A phenylalanine on the target's first helix sat in the middle of this binding site, among aliphatic side chains. The target was a C-type lectin domain-containing protein from oysters (Ostreidae), and the design was a helical minibinder of 87 residues.

The target sequence: MLIVLCLCLIFSVYSNAERPTSCRNGWIHGGDSCYLIRSMTQDWAGAKVVCDFLGAKLLAIETSKENEFIKNELSTLGANHSGSDKDSHLKYWTSGTDFQTPGTWLWGKDGTLGFSNWAGGQPVTHHCLAIDPLNQNFWVADDCEKSAKFICEIHLASFQESTFG

The starting binder: MSEEAKKIVEGLTIEEIVEIAAQMGPPLGAYIVKKFSGMSPEEAKEMAKNKEKLKEFLKKKLEKGDKELLKFLRELILEKLEILDDN

Modelled complex:
């Protein structure tokens, strides 16, 4: 009873209030962010709500430097992938969509794509942005209802000193 | 994940999992109802707003042996437990 009550309280806590100063265990530190690369698969909506539930957001790749970091991490995972996992070829969902205005891609609600890394001939037809490990980790638009892996991101606090100091 | 956290989660009964999972909030609740029942988004959203209806749905699916749902709920509980352990 006591442990179930503790777990109920933990499970009900919304996690988007405060940016951390360091990355949690299992998260990868890169620049000003922490990344969680999920091997579990979800459609795009599932990926979004799982990241939100964890106090994170689906990945937004805002700079070429961030893009290089992510590509290197995914390439390392591909090179070191020793599992007979049928999912090793699956794409990774990001926060990129063109839901509000088809053809105009945003990170989440209002984050503009200042940098882009679309594969040749992309985006076409579909409305959710995925990273394609079979296409050199370039970006493709894919069917939002497909199951894929996904990457959650949390931004770190930008100041090391107290803001009141 | 720590082995202690995994043992705790694996030891939870269906009733305990249902009580914990019902606290997930409407967005994730609606997603789960839609995914595991095929209801319309509107129906799933309405069910997820009512904790008692959400509990009944989860209990019914888990008692029928829905292993995919069980695995998903265990993973979510484990992730939350690990977040607090790091702080």

That phenylalanine was the target's Phe11. The binder's second helix lay against it and nearby Val4, Leu7 and Cys8. The third helix met a target stretch from Gln42 to Phe53, and the sixth spanned both patches and reached target Arg24 and Arg38.

All structures and effects here came from comparing computed models, not from measurement. Each mutant was made from the best design so far, which I'll call the baseline, and judged against it.

## Mutant 1: E16K

When E16K was applied to the binder, predicted binding went down. Binder Glu16 had rested against target Val4, and with lysine there the complex could not be modelled reliably. That contact alone didn't explain why reversing the charge mattered.

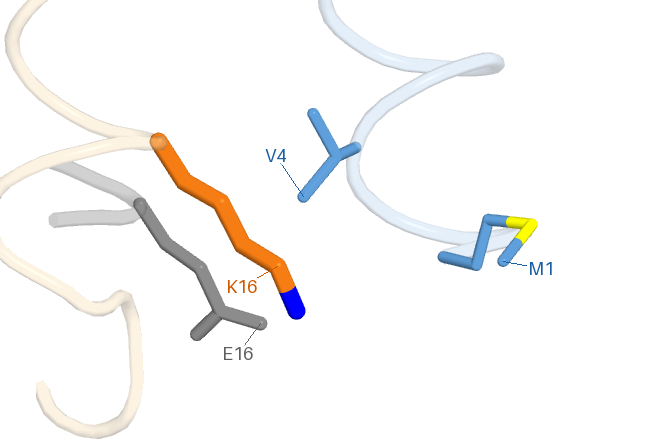
E16K near target Met1 and Val4, with the old side chain gray, the new one orange and target residues blue. Each close-up shows one of several predicted models, with close polar atoms joined by dashes; the discussion ignores those that don't recur across predictions.

## Mutant 2: E19Y+K35R+E75T

Binding was modelled for E19Y+K35R+E75T, which hurt it badly. Binder Glu19 and Lys35 had only grazed target Cys8 and Gln42, respectively, while binder Glu75 lay against target Met40. No dependable arrangement emerged, and we can't single out one replacement.

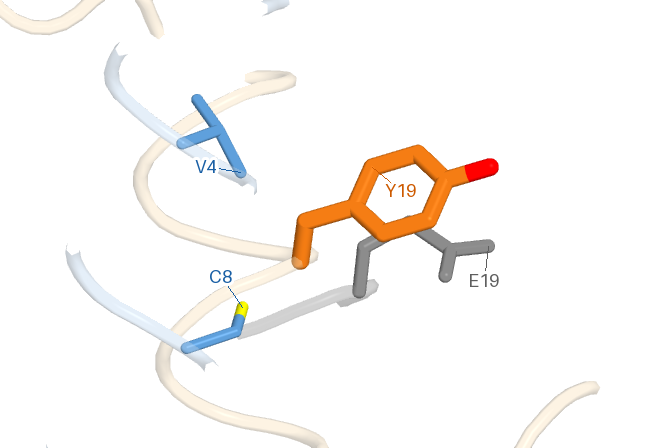
E19Y beside target Val4 and Cys8.

## Mutant 3: P27L+Y31R+E75D

Against the target, P27L+Y31R+E75D was predicted to perform far worse than the baseline. On the binder's third helix, Tyr31 had hydrogen-bonded to target Gln42 and Asp43 and covered Ala45, Gly46 and Val49. Arginine may have been a poor substitute for a flat ring on that surface, but three things changed, and the mutant's placement was uncertain.

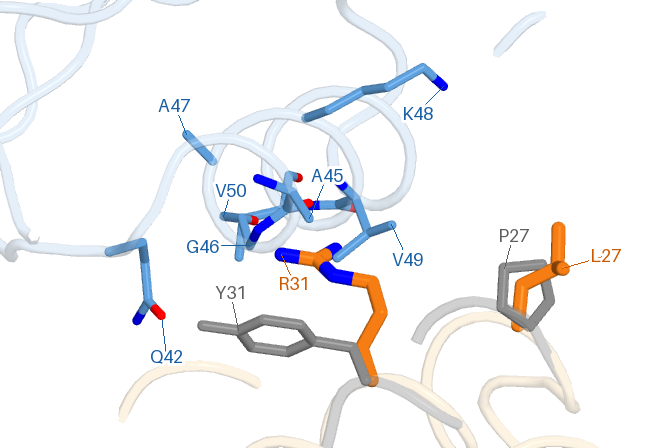
Y31R and P27L laid onto the baseline's pose, with target Gln42 and Ala45 through Val50.

## Mutant 4: I20D

The computed outcome of I20D was a much less stable complex. Ile20, on the binder's second helix, had nestled among target Val4, Leu7, Cys8 and Phe11. With aspartate, the binder found no convincing fit, probably because a carboxylate there would give up its water without gaining a polar partner.

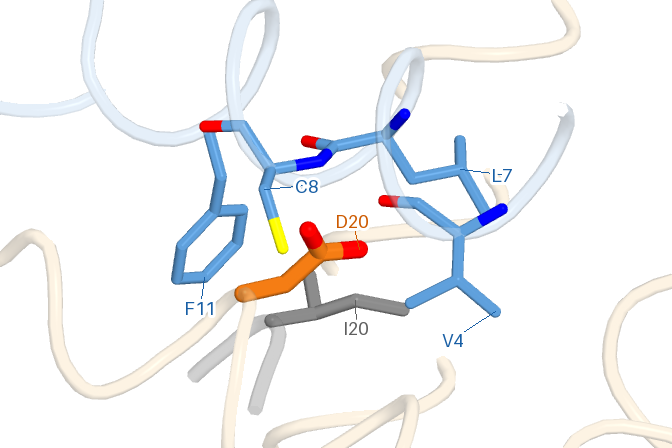
I20D laid onto the baseline's pose, among target Val4, Leu7, Cys8 and Phe11.

## Mutant 5: E79L

E79L was worth a look, because it greatly improved predicted binding. Glu79, on the binder's sixth helix, had formed a salt bridge with target Arg38 while lying against Leu54. Leucine gave up the bridge and kept the Leu54 contact. A nonpolar partner for that target leucine was apparently worth more than the ion pair. This mutant became the baseline.

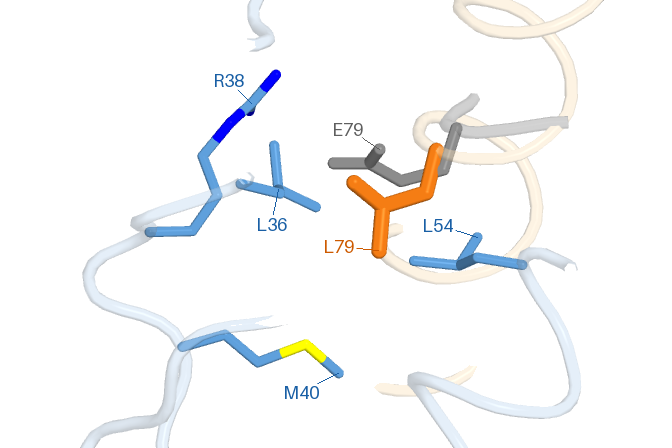
E79L with target Leu36, Arg38, Met40 and Leu54.

## Mutant 6: E16K+I20L+M24V

With E16K+I20L+M24V applied, binding was expected to fall. Binder Leu20 held target Leu7 and Phe11 but lost Val4 and Cys8, and binder Lys16 merely brushed Val4. Binder Val24 added target Phe53 to the existing Phe11 contact. Remember that E16K had already hurt by itself, so the other two replacements weren't necessarily at fault.

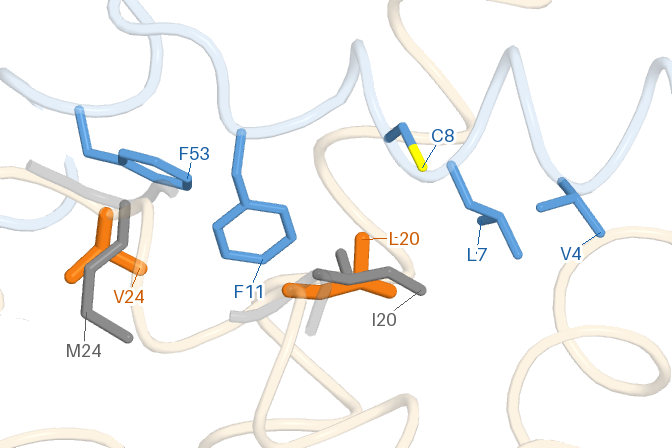
I20L and M24V with target Val4, Leu7, Cys8, Phe11 and Phe53.

## Mutant 7: P27R+L28A+F72Y

Binding was computed for P27R+L28A+F72Y, which weakened it severely. Binder Arg27 brought a positive charge close to target Lys48, and shortening binder Leu28 lost target Phe53. Binder Phe72 had pressed against target Met40, Gln42 and Val50, whereas tyrosine only skimmed Gln42 and Val49. Repulsion and looser packing could both have contributed.

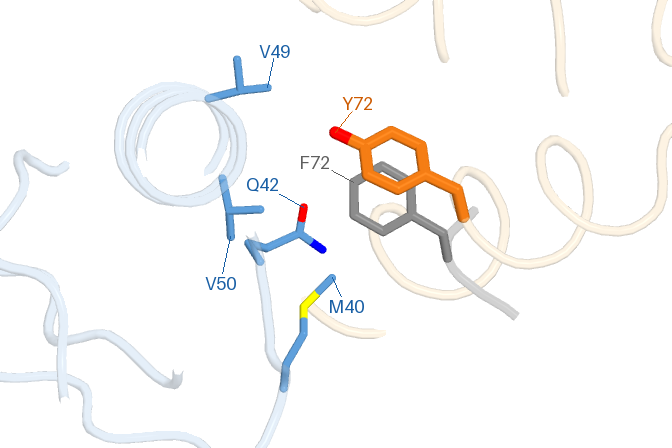
F72Y with target Met40, Gln42, Val49 and Val50.

## Mutant 8: E16K+I77R+L79Y

The E16K+I77R+L79Y mutant fared far worse than the baseline in the predictions. Binder Tyr79 spread across target Leu36, Arg38, Met40 and Leu54, but binder Lys16 lost target Val4, and arginine abandoned the hold of binder Ile77 on target Leu7 and Phe11. The whole binder shifted, possibly because the new charges suited that hydrophobic helix poorly.

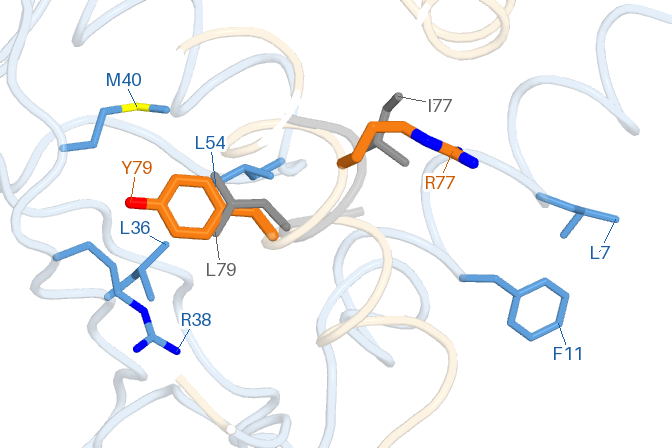
L79Y and I77R with target Leu7, Phe11, Leu36, Arg38, Met40 and Leu54.

## Mutant 9: Q23L+I83Y+D86K

The predicted outcome of Q23L+I83Y+D86K was a less stable complex. Binder Tyr83 gained target Trp27 and Leu54, plus a backbone hydrogen bond with Arg24. However, binder Leu23 lost target Ser12, and binder Lys86 scarcely reached the like-charged Arg24. Binder Ile20 and Ile77 also lost contacts on the target's first helix, so the losses seem to have outweighed the gains.

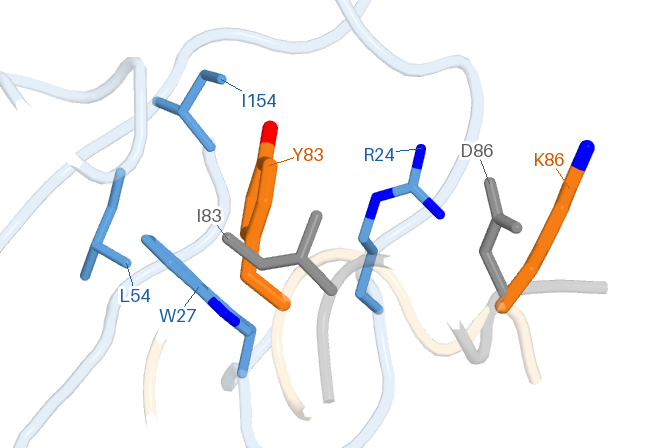
I83Y and D86K with target Arg24, Trp27, Leu54 and Ile154.

## Mutant 10: M24F+L70E+D86S

M24F+L70E+D86S deserved a look, because it improved modelled binding. Binder Met24 had touched target Phe11, and phenylalanine now reached both Phe11 and Phe53. Binder position 70 had no lasting target contact before or after, and binder Ser86 stayed against target Arg24. The aromatic cluster was a plausible cause, though M24F was never tested alone. All three replacements joined the baseline.

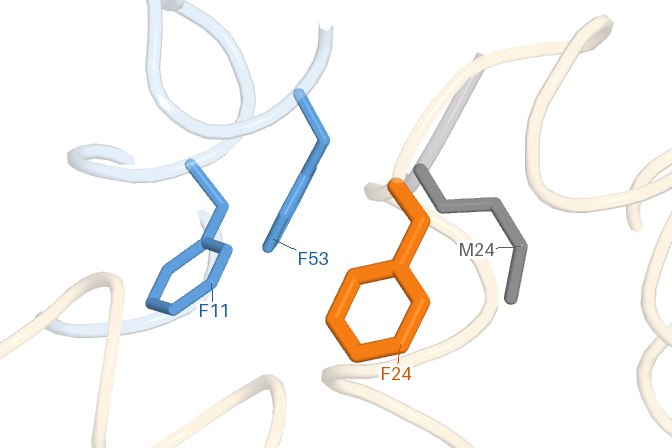
M24F with target Phe11 and Phe53.

## Mutant 11: M47I

When M47I was applied, predicted binding stayed about flat. Neither side chain at this position on the binder's fourth helix engaged the target steadily, and the baseline kept its methionine.

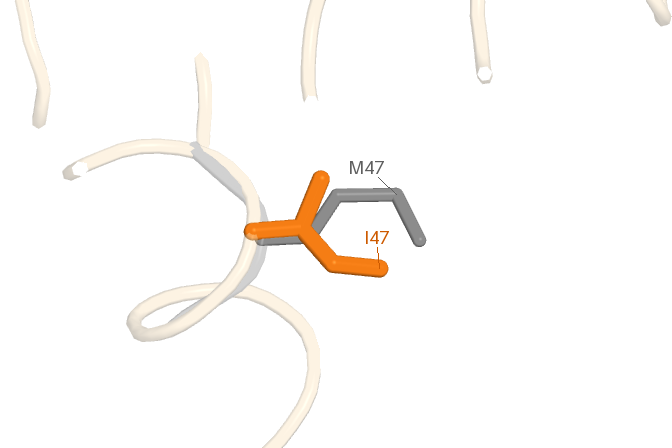
M47I, with no target residue near enough to draw.

## Mutant 12: F24Y+Y31F+F72I

Binding was modelled for F24Y+Y31F+F72I, which reduced it sharply. In the binder, Y31F removed the hydroxyl from a residue that had hydrogen-bonded to target Gln42 and Asp43, F72I removed the ring against target Met40 and Val50, and F24Y added a hydroxyl near the target's phenylalanines. The resulting model was too uncertain to show new contacts.

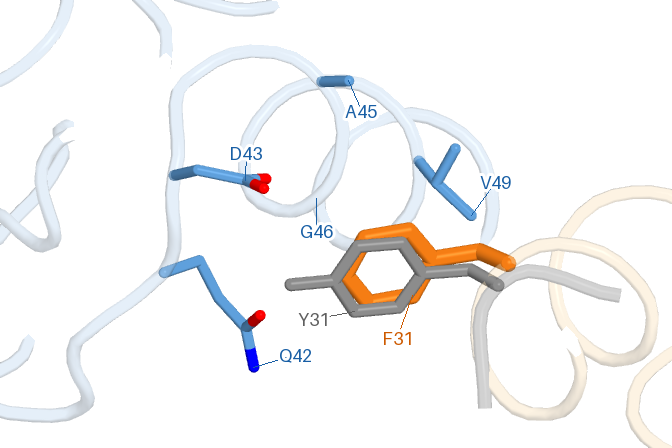
Y31F with target Gln42, Asp43, Ala45, Gly46 and Val49.

## Mutant 13: F24Y+P27M+Y31N

Against the target, F24Y+P27M+Y31N was computed to fall far below the baseline. Binder Asn31 still hydrogen-bonded to target Gln42 and touched Val49, but lost Asp43, Ala45 and Gly46. Binder Tyr24 lost target Phe11, while binder Met27 stayed at the fringe. Notice that F24Y appeared here too, which clouded any verdict on position 31.

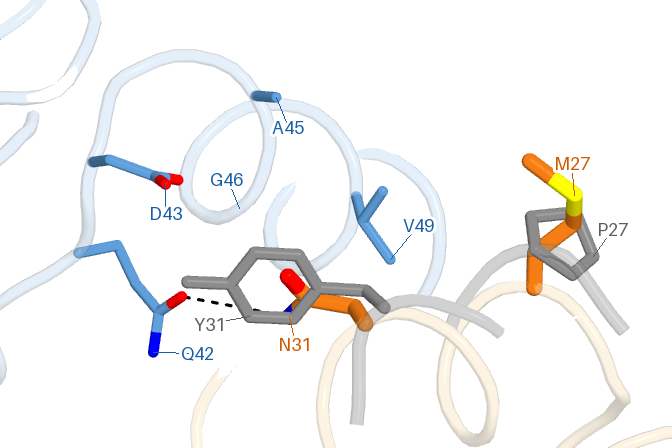
Y31N and P27M with target Gln42, Asp43, Ala45, Gly46 and Val49.

## Mutant 14: F24Y

The modelled outcome of F24Y alone was a strongly destabilized complex. Binder Tyr24 still touched target Phe11 and Phe53, so lost contacts didn't explain it. My inference is that the hydroxyl was costly to bury in nonpolar surroundings. This replacement could therefore account for much of the damage in the previous two mutants.

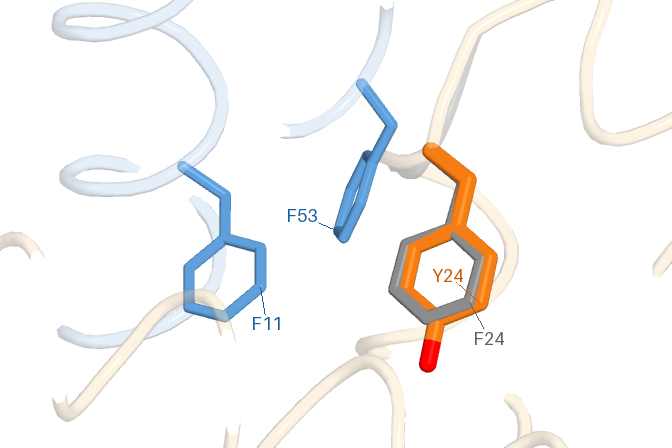
F24Y with target Phe11 and Phe53.

## Mutant 15: E19D+G25K+L79I

E19D+G25K+L79I was worth a look, because it impaired predicted binding. Binder Asp19 and Lys25 made only glancing contact with target Cys8 and Ser12, respectively. Binder Ile79 kept target Leu54 and added Arg38, which also gained a salt bridge to binder Glu75. These contacts offered no clear reason for the decline.

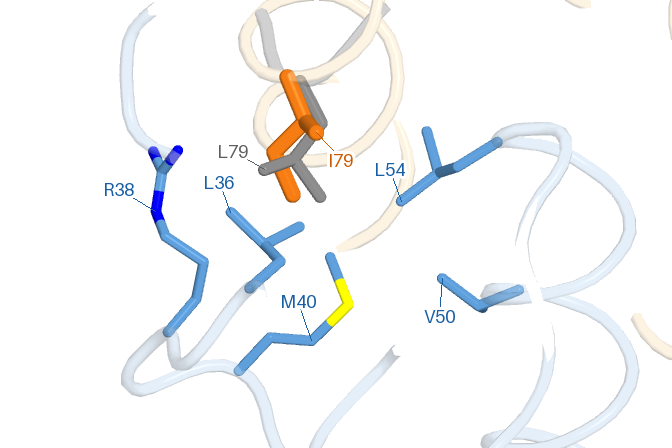
L79I with target Leu36, Arg38, Met40, Val50 and Leu54.

## Mutant 16: M1L+S37G+L76V

With M1L+S37G+L76V applied, binding was expected to rise. Binder Val76 kept target Phe53 but released Val50, while binder positions 1 and 37 had little or no contact. Binder Lys35 traded a hydrogen bond to target Gln42 for a salt bridge with Asp43, and binder Lys80 reached target Leu54. Perhaps the smaller valine let the interface settle, but its effect wasn't isolated. All three were carried forward.

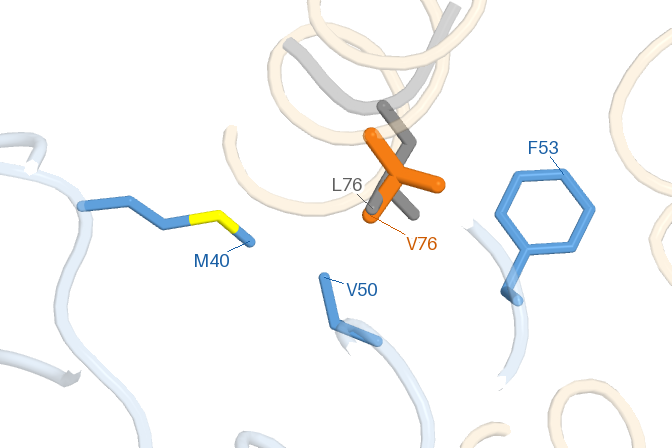
L76V with target Met40, Val50 and Phe53.

## Mutant 17: S2D

Binding was computed for S2D, which neither clearly helped nor hurt. At the start of the binder's first helix, neither serine nor aspartate held a persistent target contact, and the baseline stood.

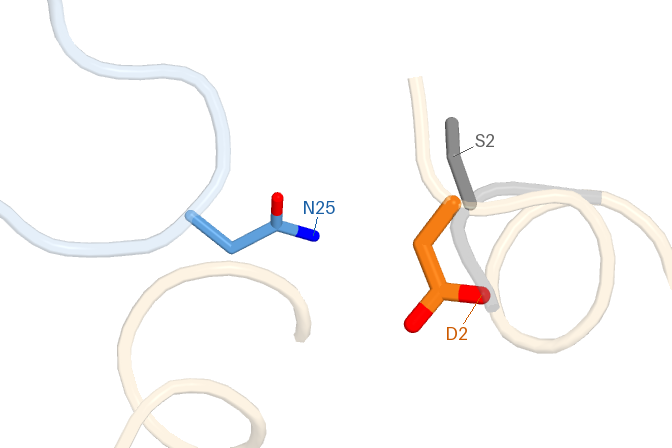
S2D near target Asn25.

## The final design and the target's preferences

The best design was mutant 16, which carried M1L+M24F+S37G+L70E+L76V+E79L+D86S. It was predicted to bind far better than the start, with a confidently modelled interface.

Its sequence: LSEEAKKIVEGLTIEEIVEIAAQFGPPLGAYIVKKFGGMSPEEAKEMAKNKEKLKEFLKKKLEKGDKELEKFLREVILLKLEILDSN

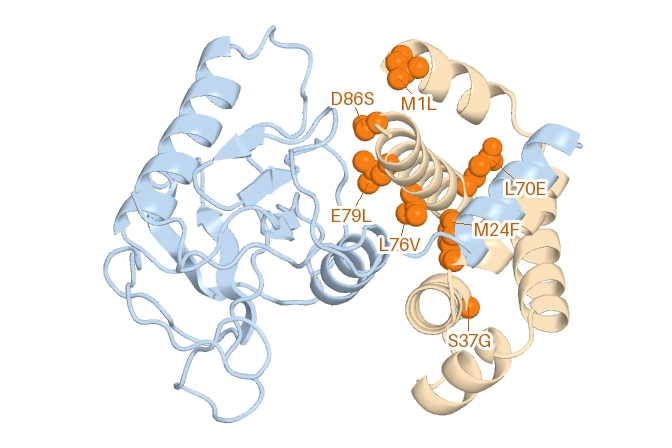
The final complex, with the target pale blue, the binder pale orange and side chains that differ from the start as orange spheres.

So what did this target want? The predictions favored a hydrophobic binder face over target Phe11, Phe53 and Leu54. Single replacements made the clearest case for binder Ile20 against the target's first helix, binder Phe24 against both phenylalanines, and binder Leu79 against Leu54, even at the price of a salt bridge.

The evidence from combined replacements was less direct. It favored keeping the binder's aliphatic Leu28, Val76 and Ile77, its aromatic Phe72, and Tyr31, which supplied both a ring and hydrogen bonds. In the final model, binder Lys35 and Glu82 also paired with the opposite charges of target Asp43 and Arg38.

Above all, the predictions disfavored putting a charge or a hydroxyl into the hydrophobic center, as with binder Asp20 or Tyr24. They also argued against lysine at binder position 16 and, more tentatively, against positive charges beside target Lys48 or Arg24.